Biochemist: The target is a DUF6922 domain-containing protein from Chloroflexota, possibly just one domain of it, and the binder is an antibody Fv.

The target sequence is MSAIPISLKPFFQEYDINKLSAEKDAHTIIERVLQFGNRQEIKWLFSTYASKSIIEWINQFGEDKLPQPHLNFWQIVLDIKDE

The starting heavy and light chains are VH: QVQLVQSGAEVKKPGSSVKVSCKASGGNFSKHKIGWVRQAPGQGLEWVGSVIPLFGFTNYARKFQGRVTITADKSSNIAYMELTSLRFEDTAVYYCARSGRYRDSSGSVYYTLAMEVWGQGTTVTVSS VL: QSALTQPPSASGSPGQSVTISCTGTYNDVDLIDFVSWYQQHAGKVPKLMIFEVSKRPSGVPDRFSGSKSGNTASLTVSGLQAEDEADYYCSSFDFADFSFVFGGGTKLTVL

This is the structural model for those sequences.
């Protein structure tokens, strides 16, 4: 798995980003990159995790974890759900 | 029934620009992806770029980056593709296409990543 | 160079089955999971036949089917008819760049 981009550090202030694991901490990383990531960090996310896994995460946790308009944006971009 | 109606054929000189319009009628436009696909004579389909009108979210094929601008007017349901610095190899039919909607067996509706509704095409000829 | 590779031609006799392949590049494991297929008759606009590997839009006959195995998606046309003679393009979506890609197309001839 790719190293976590250091540019994400501001969004993980309660963690030591050097100790985060893309494998172990996937849930938190997916949540914060989908909410706060810039285009390059989003590219890293989709290069690091299978797209089906990210889609499944949004389907399972998106309503609780992603505020609008972020949820609606990802639903349209990824062809997940209308409304 | 959704229809995409494109602007008419254009004949342009090298180095000039062309702006093709695509108007959606009979359906929702703003939440769909609107893509632009071209086909040179005797050649295959080539993606140019796309926009999601609701967010103004655009993506361009690397080949066209810097020469293409895709925009949309949500209120009028019109998308535009402008290609600048035209070359002879830009001679092609330019299609707009809208992403589809899919209803599964449970009744849930999804927007697809595929281009389901296609415009009639706009022939752009670059000639001196 | 397209990230999706198709054979330039395929052929079959009426009533037979023909399969057209669409092979993705090596390390893009998600590319094949979102393949769509388009049919284009000469002088006509493309028509969506299959999306998300195996799903058919309303109005597409069930003799058109899609599948995948490994890094290859396939379009199978069974019960081949004269009107199936057309160009067929695979396409997919690259989630890292939010871009579409088309294969080079396959000319299907009905013998």
């Amino acid at each position: 798995m790719s190293a976590i981009p250091i540019s994400l550090k501001p969004f993980f202030q309660e963690y030591d980003i050097n100790k985060l694991s893309a494998e172990k901490d996937a849930h938190t990383i997916i949540e914060r990159v989908l909410q706060f990531g810039n285009r390059q960090e989003i590219k890293w996310l989709f290069s690091t995790y299978a797209s089906k896994s990210i889609i499944e995460w949004i389907n399972q946790f998106g309503e609780d974890k992603l505020p609008q308009p972020h949820l609606n944006f990802w639903q349209i971009v990824l062809d997940i759900k209308d409304e | 029934q959704v229809q995409l109606v494109q602007s008419g054929a254009e004949v342009k000189k090298p180095g000039s620009s062309v702006k093709v319009s695509c108007k959606a009628s009979g359906g929702n436009f703003s939440k769909h992806k609107i893509g632009w696909v071209r086909q040179a004579p005797g050649q295959g389909l080539e993606w140019v770029g796309s926009v999601i009108p609701l967010f103004g979210f655009t993506n361009y094929a690397r080949k066209f980056q810097g020469r293409v601008t895709i925009t949309a007017d949500k209120s009028s349901n019109i998308a535009y593709m402008e290609l600048t610095s035209l070359r002879f190899e830009d001679t092609a039919v330019y299609y707009c296409a809208r992403s589809g909607r899919y209803r599964d067996s449970s009744g849930s509706v999804y927007y697809t990543l595929a281009m389901e509704v296609w415009g009639q095409g706009t022939t752009v000829t670059v000639s001196s | 160079q397209s990230a999706l590779t198709q054979p330039p031609s395929a052929s079959g006799s009426p009533g037979q089955s023909v399969t057209i392949s669409c092979t993705g590049t090596y390390n893009d494991v998600d590319l094949i999971d979102f393949v769509s297929w388009y049919q284009q008759h000469a002088g006509k606009v493309p028509k969506l036949m299959i999306f998300e590997v195996s799903k058919r839009p309303s109005g597409v006959p069930d003799r058109f089917s899609g599948s995948k195995s490994g890094n290859t998606a396939s379009l199978t046309v069974s019960g081949l008819q004269a009107e199936d003679e057309a160009d067929y393009y695979c396409s997919s979506f690259d989630f890292a760049d939010f871009s579409f890609v088309f294969g080079g197309g396959t000319k299907l001839t009905v013998l």

Which part of the target are we looking at?

Structural biologist: A mostly helical site, drawn from the stretches R39 to K52 and F73 to E83. Structures and effects on binding are all judged by computation, not measured. Antibody residues are labelled heavy or light and numbered sequentially along each chain, and all others belong to the target.

Biochemist: What does heavy G100->P do in CDR-H3?

Structural biologist: It underperforms the starting sequence in silico. Proline restricts a backbone that glycine leaves flexible, but neither antibody has a reliable placement on the target, so contacts cannot explain the result.

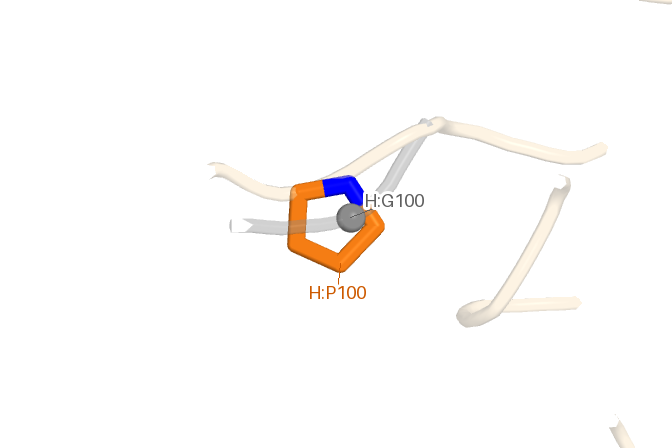
Heavy G100->P is shown with the old residue gray and the new one orange, and no target residue, blue in these close-ups, is near enough to draw. Here and below, any dashes link polar atoms that lie close in one sampled model; the description keeps to bonds found in a majority of the models.

Biochemist: And light D30->Y, in CDR-L1?

Structural biologist: Predicted affinity is lower. A small acid becomes a large aromatic residue, and the binding arrangement is uncertain both before and after. The starting antibody remains the parent sequence, the best so far and the one that receives each edit.

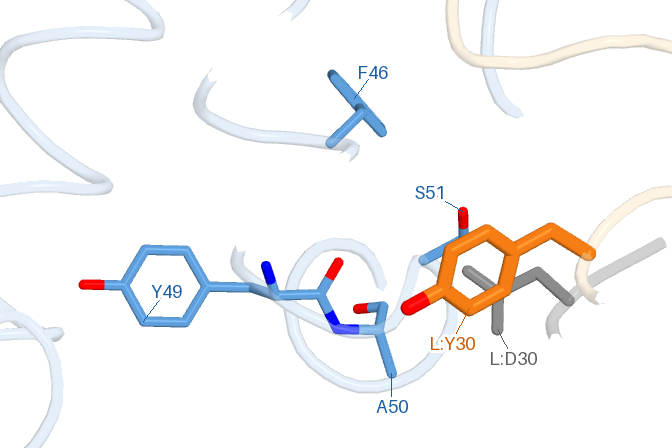
Light D30->Y is shown with target F46, Y49, A50 and S51.

Biochemist: What about the same exchange further along that loop, light D33->Y?

Structural biologist: That design is less likely to bind, by the model. Tyrosine offers more surface for packing than aspartate, but no dependable complex emerges to interpret.

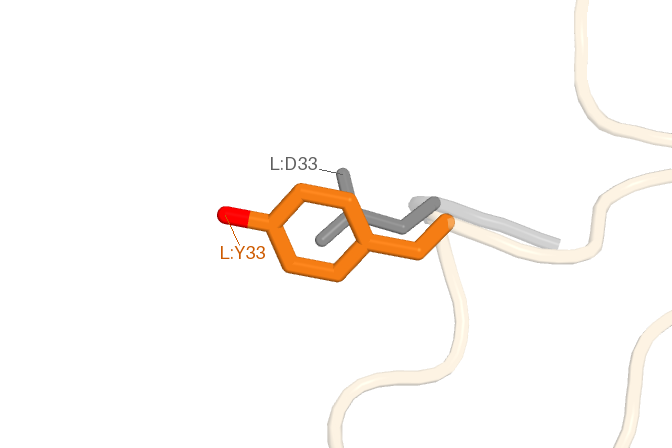
Light D33->Y is shown with no target residue close enough to draw.

Biochemist: How does light F98->I fare in CDR-L3?

Structural biologist: It is expected to be a weaker binder. The position stays hydrophobic while losing its ring, and the docking is too uncertain to say what either side chain touches.

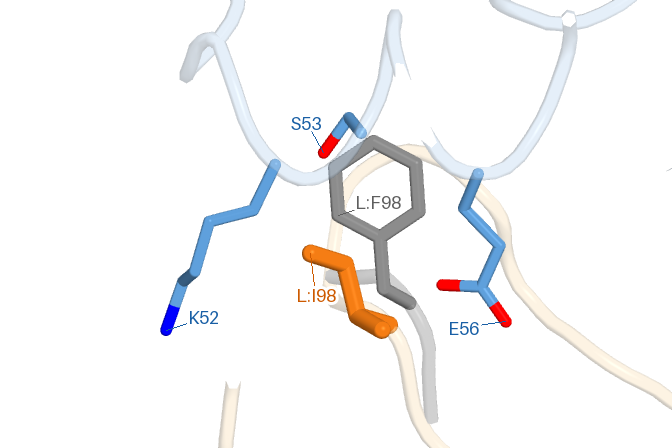
Light F98->I is shown with target K52, S53 and E56.

Biochemist: What happens with heavy F55->M, in CDR-H2?

Structural biologist: It underperforms the parent sequence in silico. A flexible, unbranched side chain replaces the ring, and the antibody's position on the target stays unresolved.

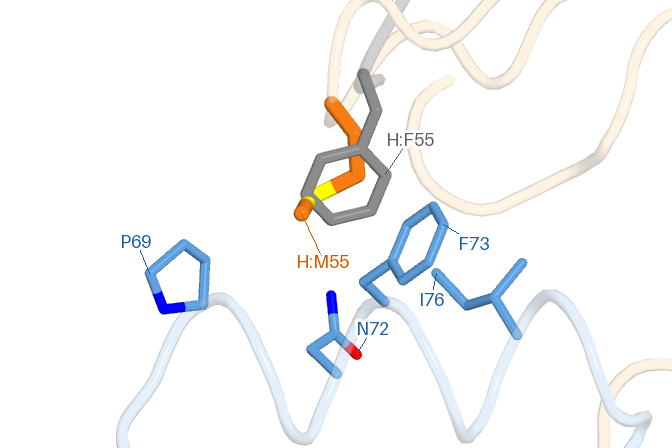
Heavy F55->M is shown with target P69, N72, F73 and I76.

Biochemist: And heavy L113->G, in CDR-H3?

Structural biologist: Predicted affinity drops. Glycine removes a hydrophobic side chain and may loosen the loop, though there are no trustworthy contacts to check that idea against.

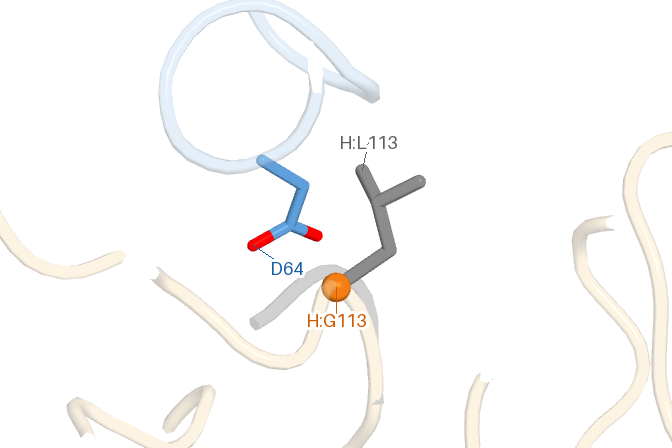
Heavy L113->G is shown with target D64.

Biochemist: What does light A96->N do in CDR-L3?

Structural biologist: By the model, binding becomes less likely. Asparagine is larger and more polar than alanine, but without a settled complex the cause is unclear. The parent sequence is still the starting one.

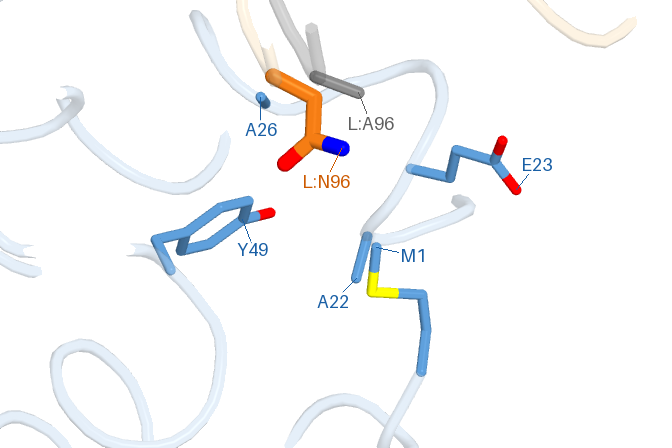
Light A96->N is shown with target M1, A22, E23, A26 and Y49.

Biochemist: What about heavy F55->L?

Structural biologist: It outperforms the parent sequence in silico and is carried forward. Where phenylalanine gives no reliable placement, the antibody now adopts a defined one, with heavy L55 against target F73 and I76. Leucine suits this nonpolar helical surface. Phenylalanine and methionine are hydrophobic too, so I infer that its compact, branched shape is what matters.

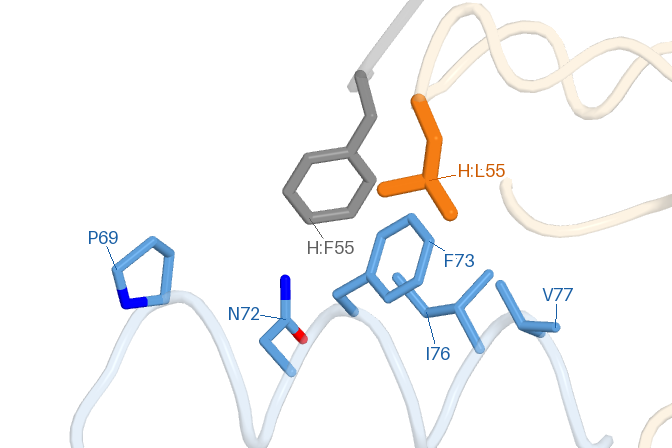
Heavy F55->L is shown with target P69, N72, F73, I76 and V77.

Biochemist: On that parent sequence, what does light F95->I do?

Structural biologist: The modelled interface deteriorates sharply. Light F95, in CDR-L3, rests against target F46, S51 and L78, linking both stretches of the site. With isoleucine, the antibody no longer docks convincingly. The broad ring probably spans a surface that the smaller side chain cannot cover, and phenylalanine stays.

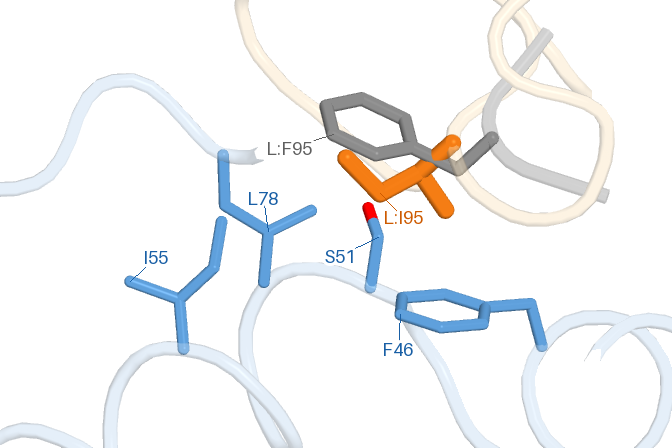
Light F95->I is shown with target F46, S51, I55 and L78.

Biochemist: And heavy Y111->R, in CDR-H3?

Structural biologist: Predicted affinity is much higher, and this becomes the parent sequence. The tyrosine lies against target D82. Arginine lies against both D79 and D82 and forms salt bridges with D79, D82 and E83. A long, positively charged side chain complements this acidic tail, which is the likely source of the gain.

Elsewhere, light F34 comes into contact with target K52, while heavy V109 loses a backbone-to-backbone hydrogen bond with D82 and heavy L113 loses its contact with D79.

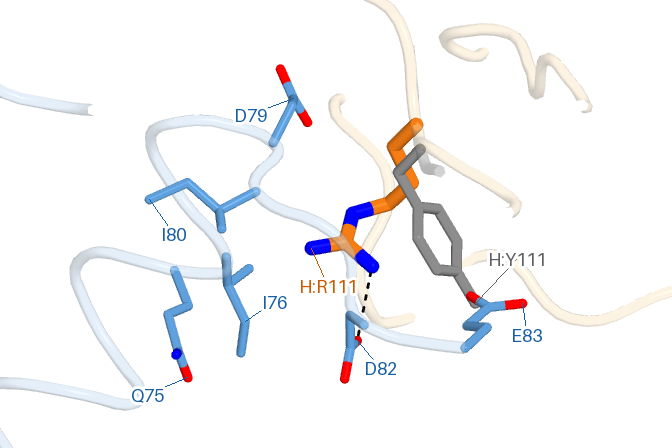
Heavy Y111->R is shown with target Q75, I76, D79, I80, D82 and E83.

Biochemist: With that arginine present, what comes of heavy L55->F?

Structural biologist: The design is expected to be a far weaker binder, so leucine stays. Phenylalanine keeps the contacts with target F73 and I76 and adds N72. Heavy K33 also gains packing against V77, and heavy L113 against D79, but heavy R111 loses its salbridge partner D79. The bulkier ring may shift the antibody enough to disturb that charge pair. Touching more of the target need not make a better interface.

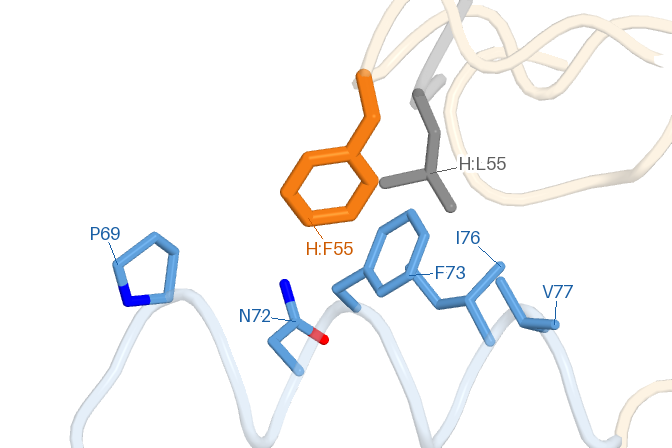
Heavy L55->F is shown with target P69, N72, F73, I76 and V77.

Biochemist: How does heavy G100->P behave in the current parent sequence?

Structural biologist: It underperforms by a wide margin in silico and is dropped. Heavy G100 has no consistent contact with the target, yet proline there leaves the complex without a defined arrangement. Since proline is disfavored in both backgrounds, I suspect CDR-H3 needs a backbone shape that glycine allows and proline prevents.

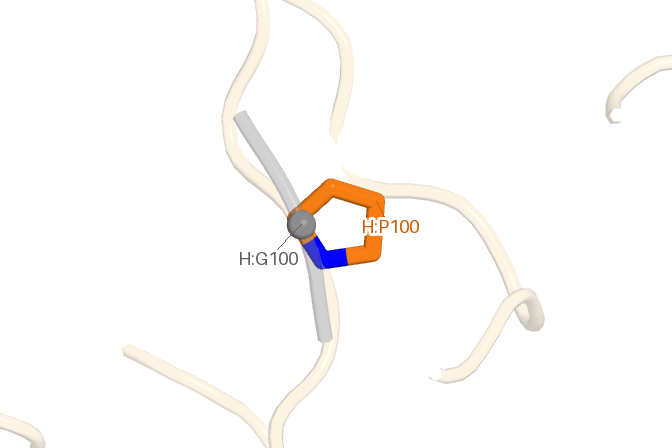
Heavy G100->P is overlaid on the parent sequence's pose, with no target residue near enough to draw.

Biochemist: What about light D97->S, in CDR-L3?

Structural biologist: Predicted affinity is lower, and aspartate is retained. Light D97 sits against target K43 and forms a salt bridge with it, whereas the shorter, neutral serine makes no lasting contact. Heavy V109 regains its backbone hydrogen bond with D82, but that apparently does not make up for the lost charge pair.

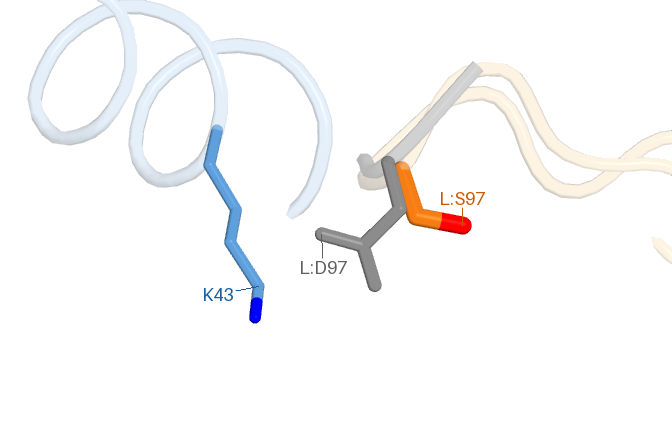
Light D97->S is shown with target K43.

Biochemist: And next door, light A96->P?

Structural biologist: The modelled interface improves, and the edit joins the parent sequence. Alanine only grazes target K43, F46 and S47, while proline settles against F46 and S47. Heavy R111 also gains a hydrogen bond to the backbone of Q75. Proline's ring adds nonpolar surface, and it may hold CDR-L3 in a shape that fits this helix.

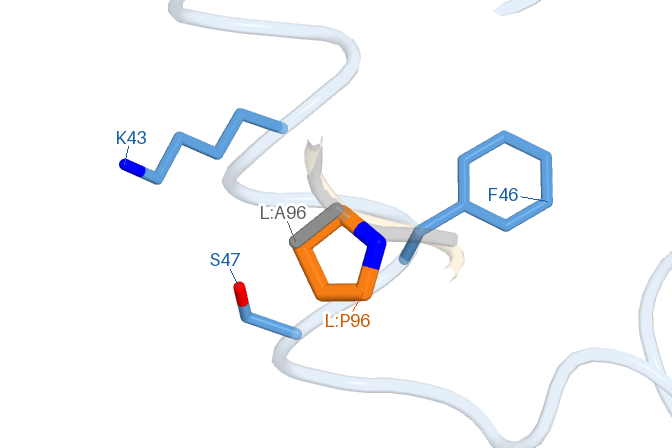
Light A96->P is shown with target K43, F46 and S47.

Biochemist: What does light P96->V do?

Structural biologist: That design is much less likely to bind, by the model, so proline stays. Valine keeps the contacts with target F46 and S47 and adds K43, while light D97 stops packing against K43. Heavy R62, in the framework, also ceases to lie near the like charge of K43, which should help if anything. The contacts therefore explain such a large drop poorly. My inference is that proline's backbone constraint matters more than nonpolar bulk.

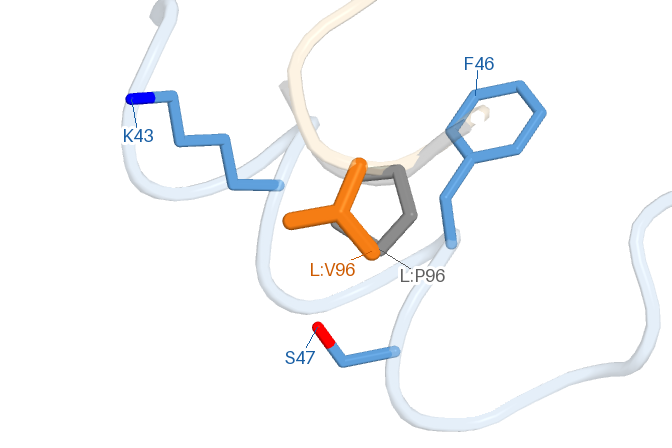
Light P96->V is shown with target K43, F46 and S47.

Biochemist: Which design comes out best overall?

Structural biologist: The one with heavy F55->L + heavy Y111->R + light A96->P. It far outperforms the starting antibody in silico and has a confidently predicted interface, though whether it really binds is unknown.

Its sequences are VH: QVQLVQSGAEVKKPGSSVKVSCKASGGNFSKHKIGWVRQAPGQGLEWVGSVIPLLGFTNYARKFQGRVTITADKSSNIAYMELTSLRFEDTAVYYCARSGRYRDSSGSVYRTLAMEVWGQGTTVTVSS VL: QSALTQPPSASGSPGQSVTISCTGTYNDVDLIDFVSWYQQHAGKVPKLMIFEVSKRPSGVPDRFSGSKSGNTASLTVSGLQAEDEADYYCSSFDFPDFSFVFGGGTKLTVL

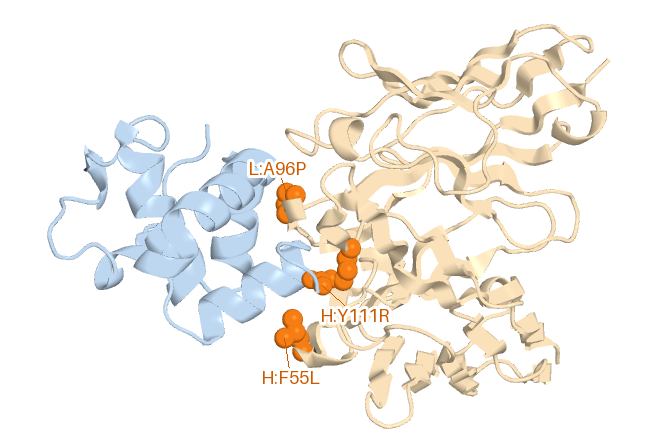
The whole final complex is shown with the target pale blue, the antibody pale orange and the side chains that differ from the start as orange spheres.

Biochemist: So what does this target want from a binder?

Structural biologist: The predictions favor a well-fitted hydrophobic center with complementary charges at its edges. In the center, they favor leucine at heavy 55 against target F73 and I76, an aromatic ring at light 95 against F46 and L78, and proline at light 96 against F46 and S47. Heavy F57 also covers F73 and V77, and light F98 covers I42, F46, W74 and V77, though no edit probes either in the docked complex.

At the edges, they favor arginine at heavy 111 for target D79 and D82, and an acid at light 97 for K43. In the final model, heavy K33 also pairs with D79, heavy R101 supplies the salt bridge to E83, and light D30 hydrogen-bonds to S51.

They disfavor phenylalanine or methionine at heavy 55, isoleucine at light 95, valine or asparagine at light 96, and serine in place of the acid at light 97. Rigidity has to suit its position, since the predictions reward proline at light 96 but prefer glycine over it at heavy 100.